The target was the translocation protein TolB, or possibly a single domain of it, and the site was a patch of strands and the loops around them.

Target sequence: MPLEGSSQQLPAPPAGVQQRRLTHSRGVALQPRHWLRAAPDGSQIAFLMADAAEVIQLWTVSPNGGEPRQITRLSHSIQSAFSWHPDGQAIAFICDNSVMRCDVESGACQRLTRRTEEAPSGDAVVWSPDGTQIAYMREVNGWRQLFTVAAVTA

Starting 79-residue minibinder: GKQVYPLSFERKGDRVIANIYTKEPLTLKRLRKVAKIARKKAKKEIEKIKKSGKKIEKPEIAVEVHVNEEGPPKNHIEV

Folding the sequences together gives this model.
Amino acid sequence: MPLEGSSQQLPAPPAGVQQRRLTHSRGVALQPRHWLRAAPDGSQIAFLMADAAEVIQLWTVSPNGGEPRQITRLSHSIQSAFSWHPDGQAIAFICDNSVMRCDVESGACQRLTRRTEEAPSGDAVVWSPDGTQIAYMREVNGWRQLFTVAAVTA
Amino acid sequence: GKQVYPLSFERKGDRVIANIYTKEPLTLKRLRKVAKIARKKAKKEIEKIKKSGKKIEKPEIAVEVHVNEEGPPKNHIEV
């Protein structure tokens, strides 16, 4: 049977506006709240989307078109917004109740904090400007607190 | 000279996960080297699964590094 929804025509854009559809996934697979960040050099857009096993992974796609590429192959869904490293080679996020980063080139992931019973906040994961640390938030005695973790050792 | 890290394999469906345990975060350059070797070892692990008669139809490999966690005493990766 033909696929639903994906073949619908888009309305023509207003004069002087160019538009391009970058994905053809079914709507239930995209995570609209947390899924869109451009790389620092503008070469890629990273986003969150479920894989075939319904696990939310990181993907990238060129803003100039082409096929999206799955970056991560995690056993647990990503639980947060994510942040590109300033050099564009890594992305940080919360997964499996821990702060993680992935290497965009290889897809290898590194868990930087211990797993906890409650996840760190999914709303704020950011790299330091020099790319050596990741800031994140956790509740301590009912109050959100800021923490950092080193992504590299000096 | 080379660094040695504990290594374990975990299977979840068609995904074989190479778990690597380090005391400190790896640089991105070192992570890439570790991942390359770990994928080669995971491919051999997949071949063992196939030879054992167990089903694995569309194998995927994942590499995960666990900072400041102890790994198993038996298996290692040398980088």

The binder's third strand paired backbone to backbone with the target's C109 and R111. Its first helix lay over the target's Q89, D103, E105 and A108, and its first two strands reached the target loop around R73 and S75. A script chose the edits, all in the binder. Every structure and binding outcome here was computed, and none was measured.

## Round 1: L26V

According to the structural model, L26V decreased binding to the target. This loop position hydrogen bonded to the target's R101 and Q110 through its backbone, and valine did the same, but the binder's V67 lost contact with the target's L112. A shorter, branched side chain may have supported the loop less well. The starting design remained the running best.

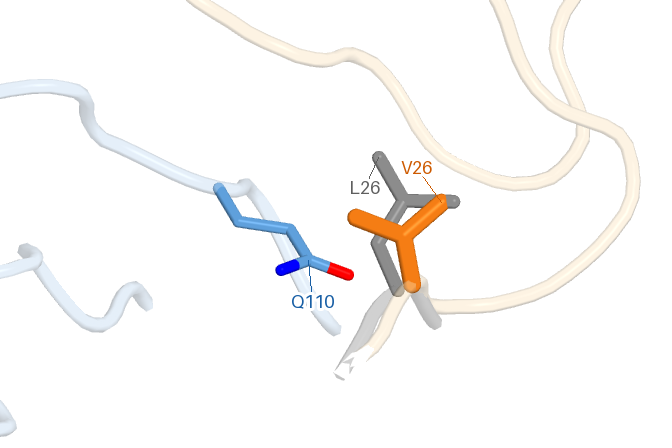
L26V near the target's Q110, with the old side chain in gray, the new one in orange and the target in blue. Here and below, any dashes link polar atoms that lie close in one sampled model; the text counts only contacts that most of the models share.

## Round 2: R15Y+L26Y+V67Y

R15Y+L26Y+V67Y brought a large loss in predicted binding. The binder's R15, on the second strand, had formed a salt bridge with the target's D51, while L26 and V67 had supplied backbone hydrogen bonds. With the tyrosines in, the model could not place the binder reliably. Bulky rings may have crowded the interface, but no single edit could be blamed, and all were dropped.

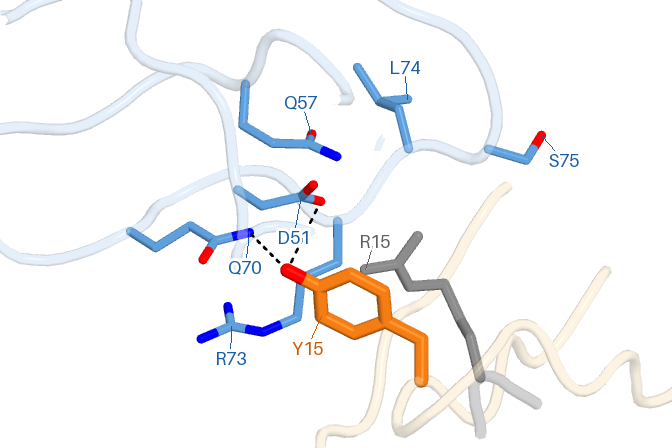
R15Y with the target's D51, R73, L74 and S75.

## Round 3: V63M+V67A+E69L

Following V63M+V67A+E69L, the binder was expected to bind less tightly. On the third strand, M63 kept its backbone pairing with the target's C109 and reached S106 as well. A67, however, lost valine's pairing with the target's R111 and its contacts with Q110 and L112, while L69 could not replace glutamate's salt bridge to the target's R115. That end of the strand seemed to have come loose, and the edits were discarded.

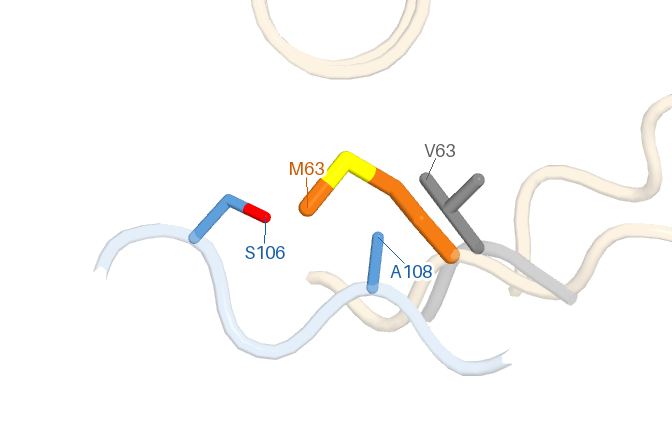
V63M beside the target's S106 and A108.

## Round 4: K12E+I17Y+N75K

In the model, K12E+I17Y+N75K sharply decreased binding, leaving no trustworthy arrangement of the complex. The binder's K12 had rested against the target's S75, and I17 had grazed it. The binder's N75, on the fourth strand, had made no lasting contact. A reversed charge or an added ring could have disturbed the fit beside the target loop, but the effects were inseparable. None was kept.

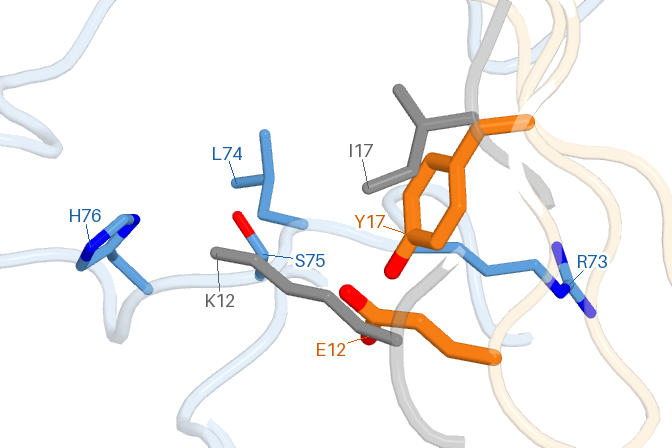
I17Y and K12E near the target's R73, L74, S75 and H76.

## Round 5: R15Q+E24N+R39V

For R15Q+E24N+R39V, the predicted consequence was a large loss of binding, with no dependable placement of the binder. Before, its R15 had paired with the target's D51, its E24 had touched the target's T153, and its helix residue R39 had hydrogen bonded to the backbone of the target's S106. Valine's side chain cannot make that bond, though any of the edits could have been responsible. The starting design stayed.

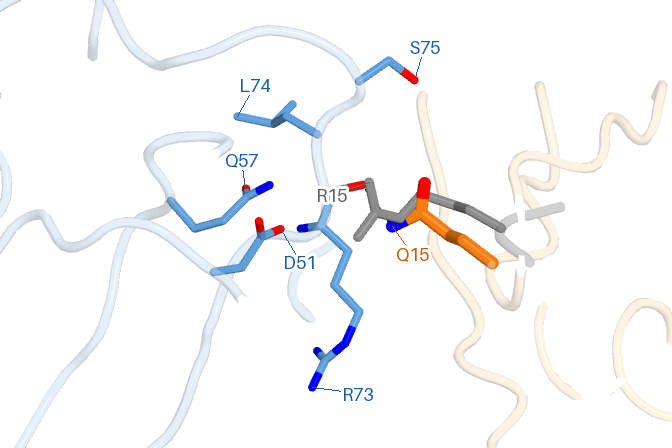
R15Q with the target's D51, R73, L74 and S75.

## Round 6: L26H+T27S+L28I

With L26H+T27S+L28I, the binder was predicted to hold the target less tightly. H26 kept the backbone bond to the target's Q110 but lost the one to R101, and S27, like the threonine before it, made only glancing contact. In the first helix, L28 had nestled against the target's Q89 and D103, whereas I28 merely brushed them. The junction of loop and helix appeared looser, and the set was dropped.

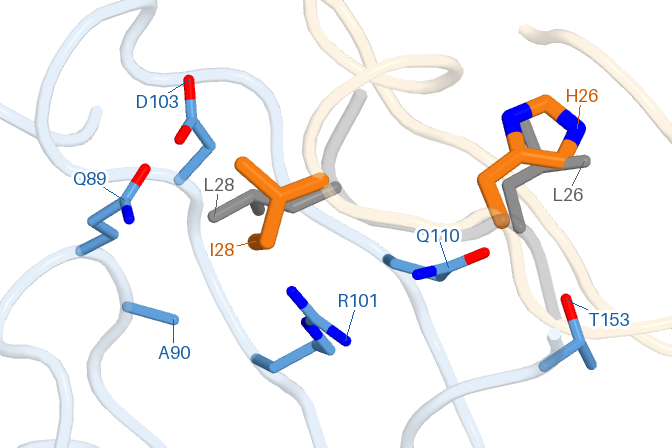
L28I and L26H with the target's Q89, R101, D103 and Q110.

## Round 7: L28N

According to the structural model, L28N increased binding. Leucine had pressed a hydrocarbon side chain against the target's polar Q89 and D103, and asparagine instead hydrogen bonded to the target's R101. A small amide probably suited these surroundings better. The gain came even though the binder's L26 lost its bond to the target's R101 and its E69 lost the salt bridge to R115. This design became the running best.

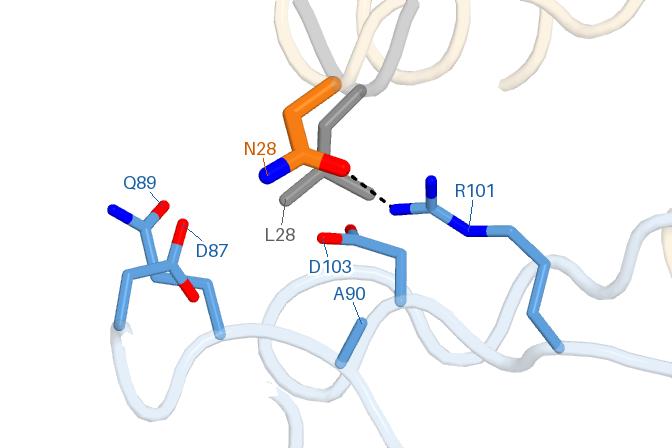
L28N among the target's D87, Q89, R101 and D103.

## Round 8: H66N

H66N produced a gain in predicted complex formation. The histidine, on the third strand, had hydrogen bonded to the target's R111 in the starting design, but in the running best it only skimmed R111 and R115. Asparagine restored a bond to R111, plausibly because its carbonyl oxygen is a good acceptor for arginine. The binder's E24 slipped off the target's T153, and its E60 came near the like-charged target residue D51. H66N was carried forward.

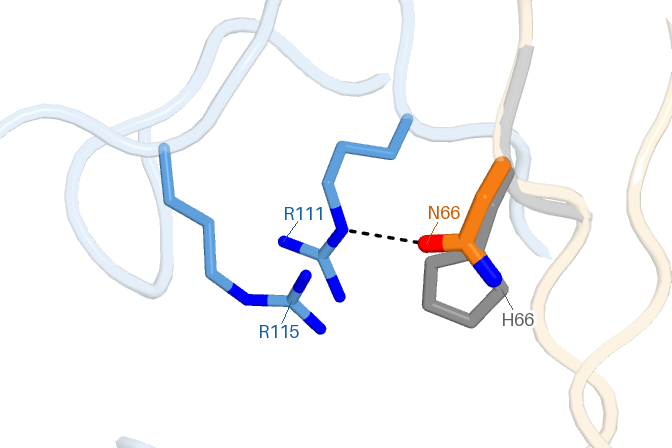
H66N next to the target's R111 and R115.

## Round 9: E57K

Following E57K, the binder was expected to bind about as tightly as the running best. Neither glutamate nor lysine at this loop position stayed in touch with the target, which probably explained why reversing the charge mattered so little. The binder's E24 returned to the target's T153, but the edit was not kept.

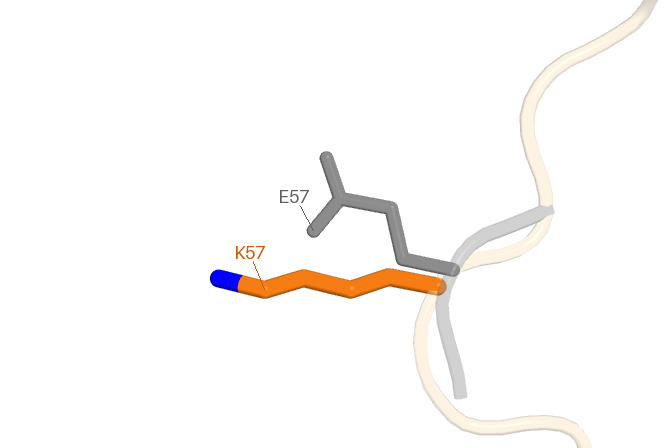
E57K, with no target residue close enough to be drawn.

## Round 10: A62V

The model indicated that A62V decreased binding. Both alanine and valine at this third-strand position lay against the target's R73, but with valine the binder's R15 no longer did. The branched side chain may have taken up too much room beside that arginine. The binder's E60 moved away from the target's D51, which was not enough to compensate, and alanine stayed.

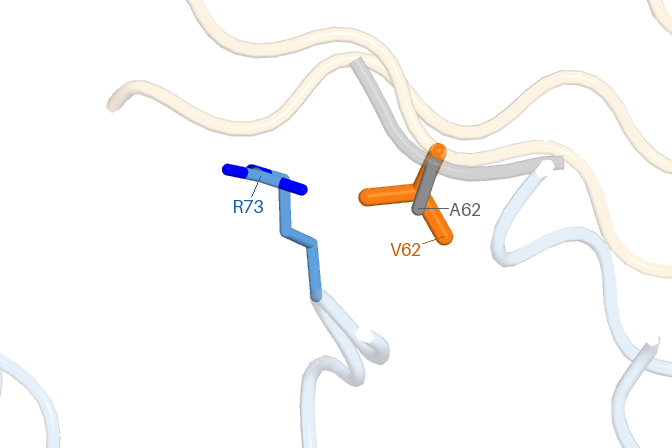
A62V against the target's R73.

## Round 11: R11H+E57K+N68G

R11H+E57K+N68G made essentially no difference to predicted binding. Binder positions 11 and 57 had no persistent contact with the target before or after. In the loop following the third strand, N68 had come to touch the target's R114 only lightly, and G68 recovered the backbone hydrogen bond seen in the starting design. The running best was unchanged.

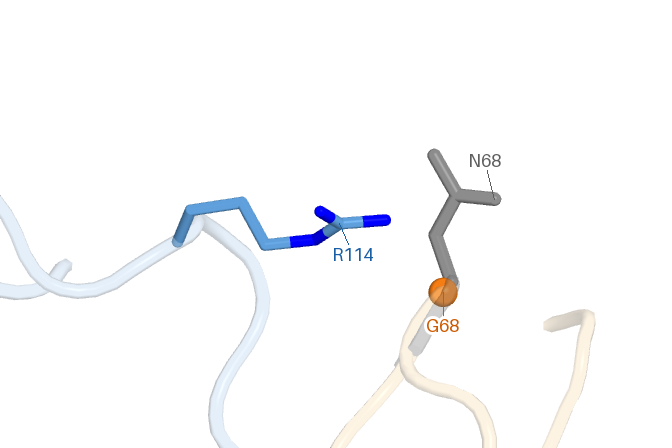
N68G near the target's R114.

## Round 12: A35R

After A35R, the binder was predicted to bind far less tightly. The alanine, in the first helix, had just reached the target's A108, and arginine pressed against it. The binder's N28 gained bonds to the target's Q89 and D103, but K12 left the target's S75 and R15 lost its salt bridge to D51. A long side chain in a tight space may have tilted the whole binder. The edit was rejected.

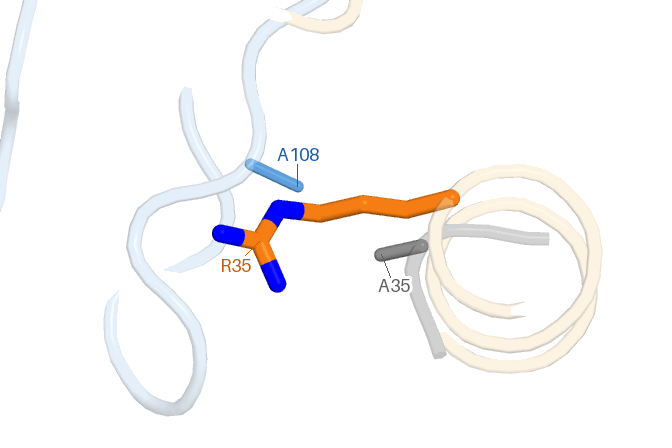
A35R beside the target's A108.

## Round 13: N68G

According to the structural model, N68G alone left binding about the same. Glycine again turned a faint contact with the target's R114 into a backbone hydrogen bond, perhaps through its greater flexibility. That bond seemed worth little by itself, and the edit was not adopted in this round.

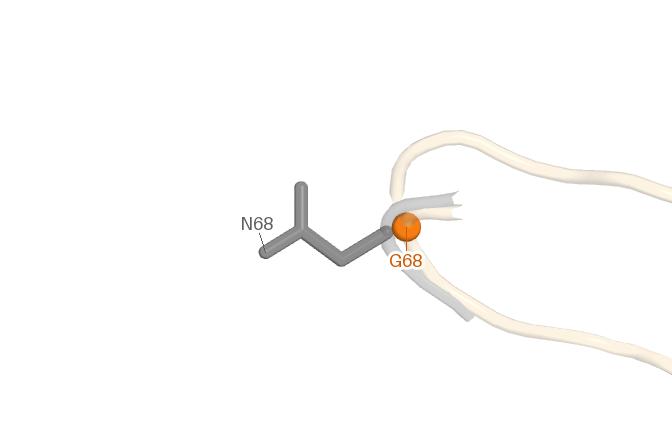
N68G, shown without any target residues.

## Round 14: R15S

For R15S, the computed effect on complex formation was close to none. Arginine had formed a salt bridge with the target's D51 and hydrogen bonded to the backbone of R73 and L74, whereas serine held on to nothing. The binder's E60 also no longer sat near the target's D51, which may have offset the loss. R15 thus looked dispensable, and losing its contacts was unlikely to explain rounds 2, 5 or 12 alone. The running best stood.

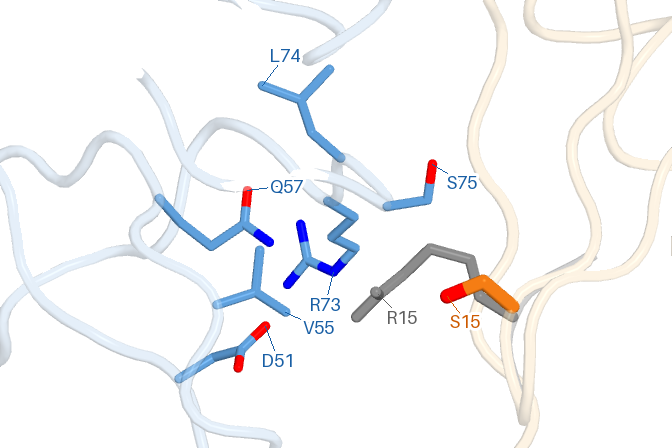
R15S with the target's D51, R73, L74 and S75.

## Round 15: R15T+A62S+N68G

Following R15T+A62S+N68G, the binder was expected to bind more tightly. T15 gave up arginine's bonds and only grazed the target's R73, S62 lightly touched R73 and L74, and G68 bonded to R114 through its backbone. Elsewhere, the binder's E64 settled against the target's L74, E24 regained T153, and E60 was no longer close to D51.

Small polar residues may have let the binder sit better against the target loop. N68G had been neutral alone and the other edits were not tested singly, so the credit belonged to the set, which became the running best.

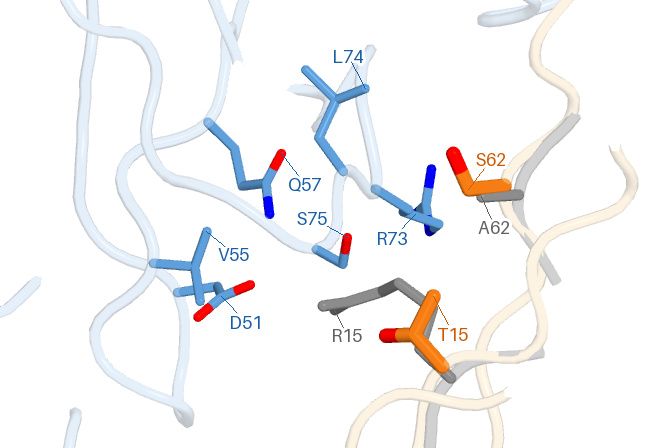
R15T and A62S near the target's D51, R73, L74 and S75.

## Round 16: N28L

In the model, N28L decreased binding. The restored leucine lay against the target's Q89, D103 and A154 but could not hydrogen bond to R101. This mirrored round 7 in a different background, strengthening the inference that the polar bond was worth more here than hydrophobic packing. Asparagine stayed.

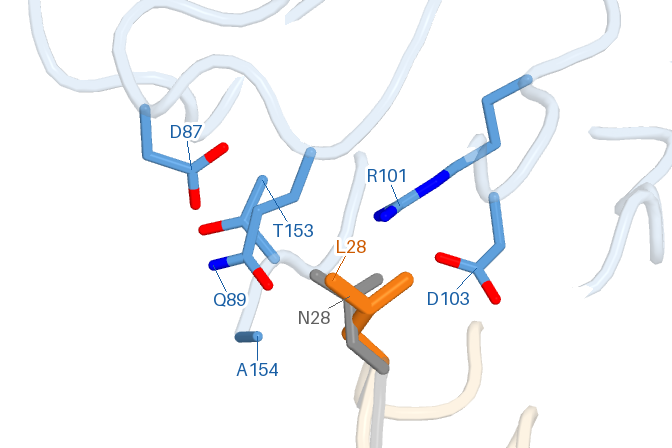
N28L among the target's Q89, R101, D103 and A154.

## Round 17: N66R

N66R led to a loss in predicted binding. It replaced asparagine's hydrogen bond to the target's R111 with a positive charge beside that same arginine, making repulsion the likely cause. The binder's S62 gained a bond to the backbone of the target's R73, but E60 and E64 lost their packing against the target's R73 and L74. The edit was discarded.

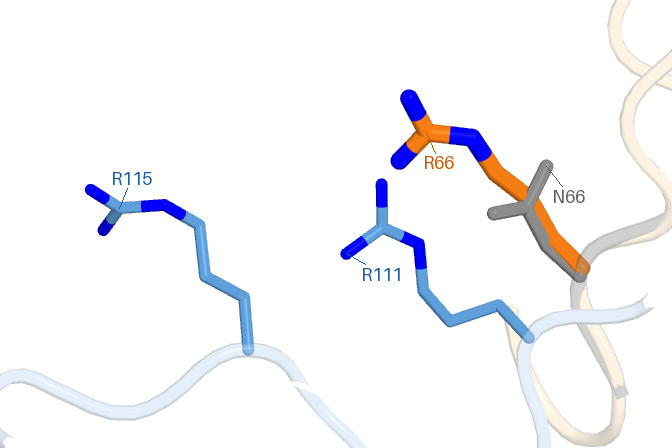
N66R next to the target's R111 and R115.

## What this target wants

The best design overall came from round 15 and carried R15T+L28N+A62S+H66N+N68G. Its predicted binding was far better than the starting design's, and its interface was modelled with confidence.

Final sequence: GKQVYPLSFERKGDTVIANIYTKEPLTNKRLRKVAKIARKKAKKEIEKIKKSGKKIEKPEISVEVNVGEEGPPKNHIEV

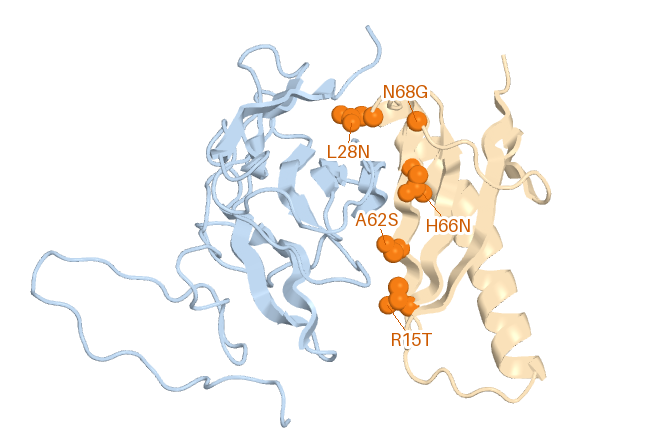
The final complex, with the target in pale blue, the binder in pale orange and the side chains that differ from the start as orange spheres.

The predictions favored a binder built around strand pairing, with V63, V65 and V67 bonded to the backbone of the target's C109 and R111. The helix added hydrophobic contact from L31 to the target's A108, salt bridges from R32 to the target's D103 and E105, and a bond from R39 to its S106. The binder's K12 and P25 covered the target's S75 and L112, respectively. These residues persisted, though none was tested singly.

The target's arginines were best met with hydrogen bond acceptors or negative charge: the binder's N28 for R101, N66 and E64 for R111, and E60 for R73. The clearest evidence supported the asparagines. Small polar residues at binder positions 15 and 62, with glycine at 68, were favored as a combination.

The predictions argued against arginine at binder positions 35 and 66, leucine at 28, and valine at 26 or 62, and suggested caution over adding aromatic bulk at the interface. They favored leaving room near the target's A108 and R73 and offering compact polar side chains to its R101 and R111.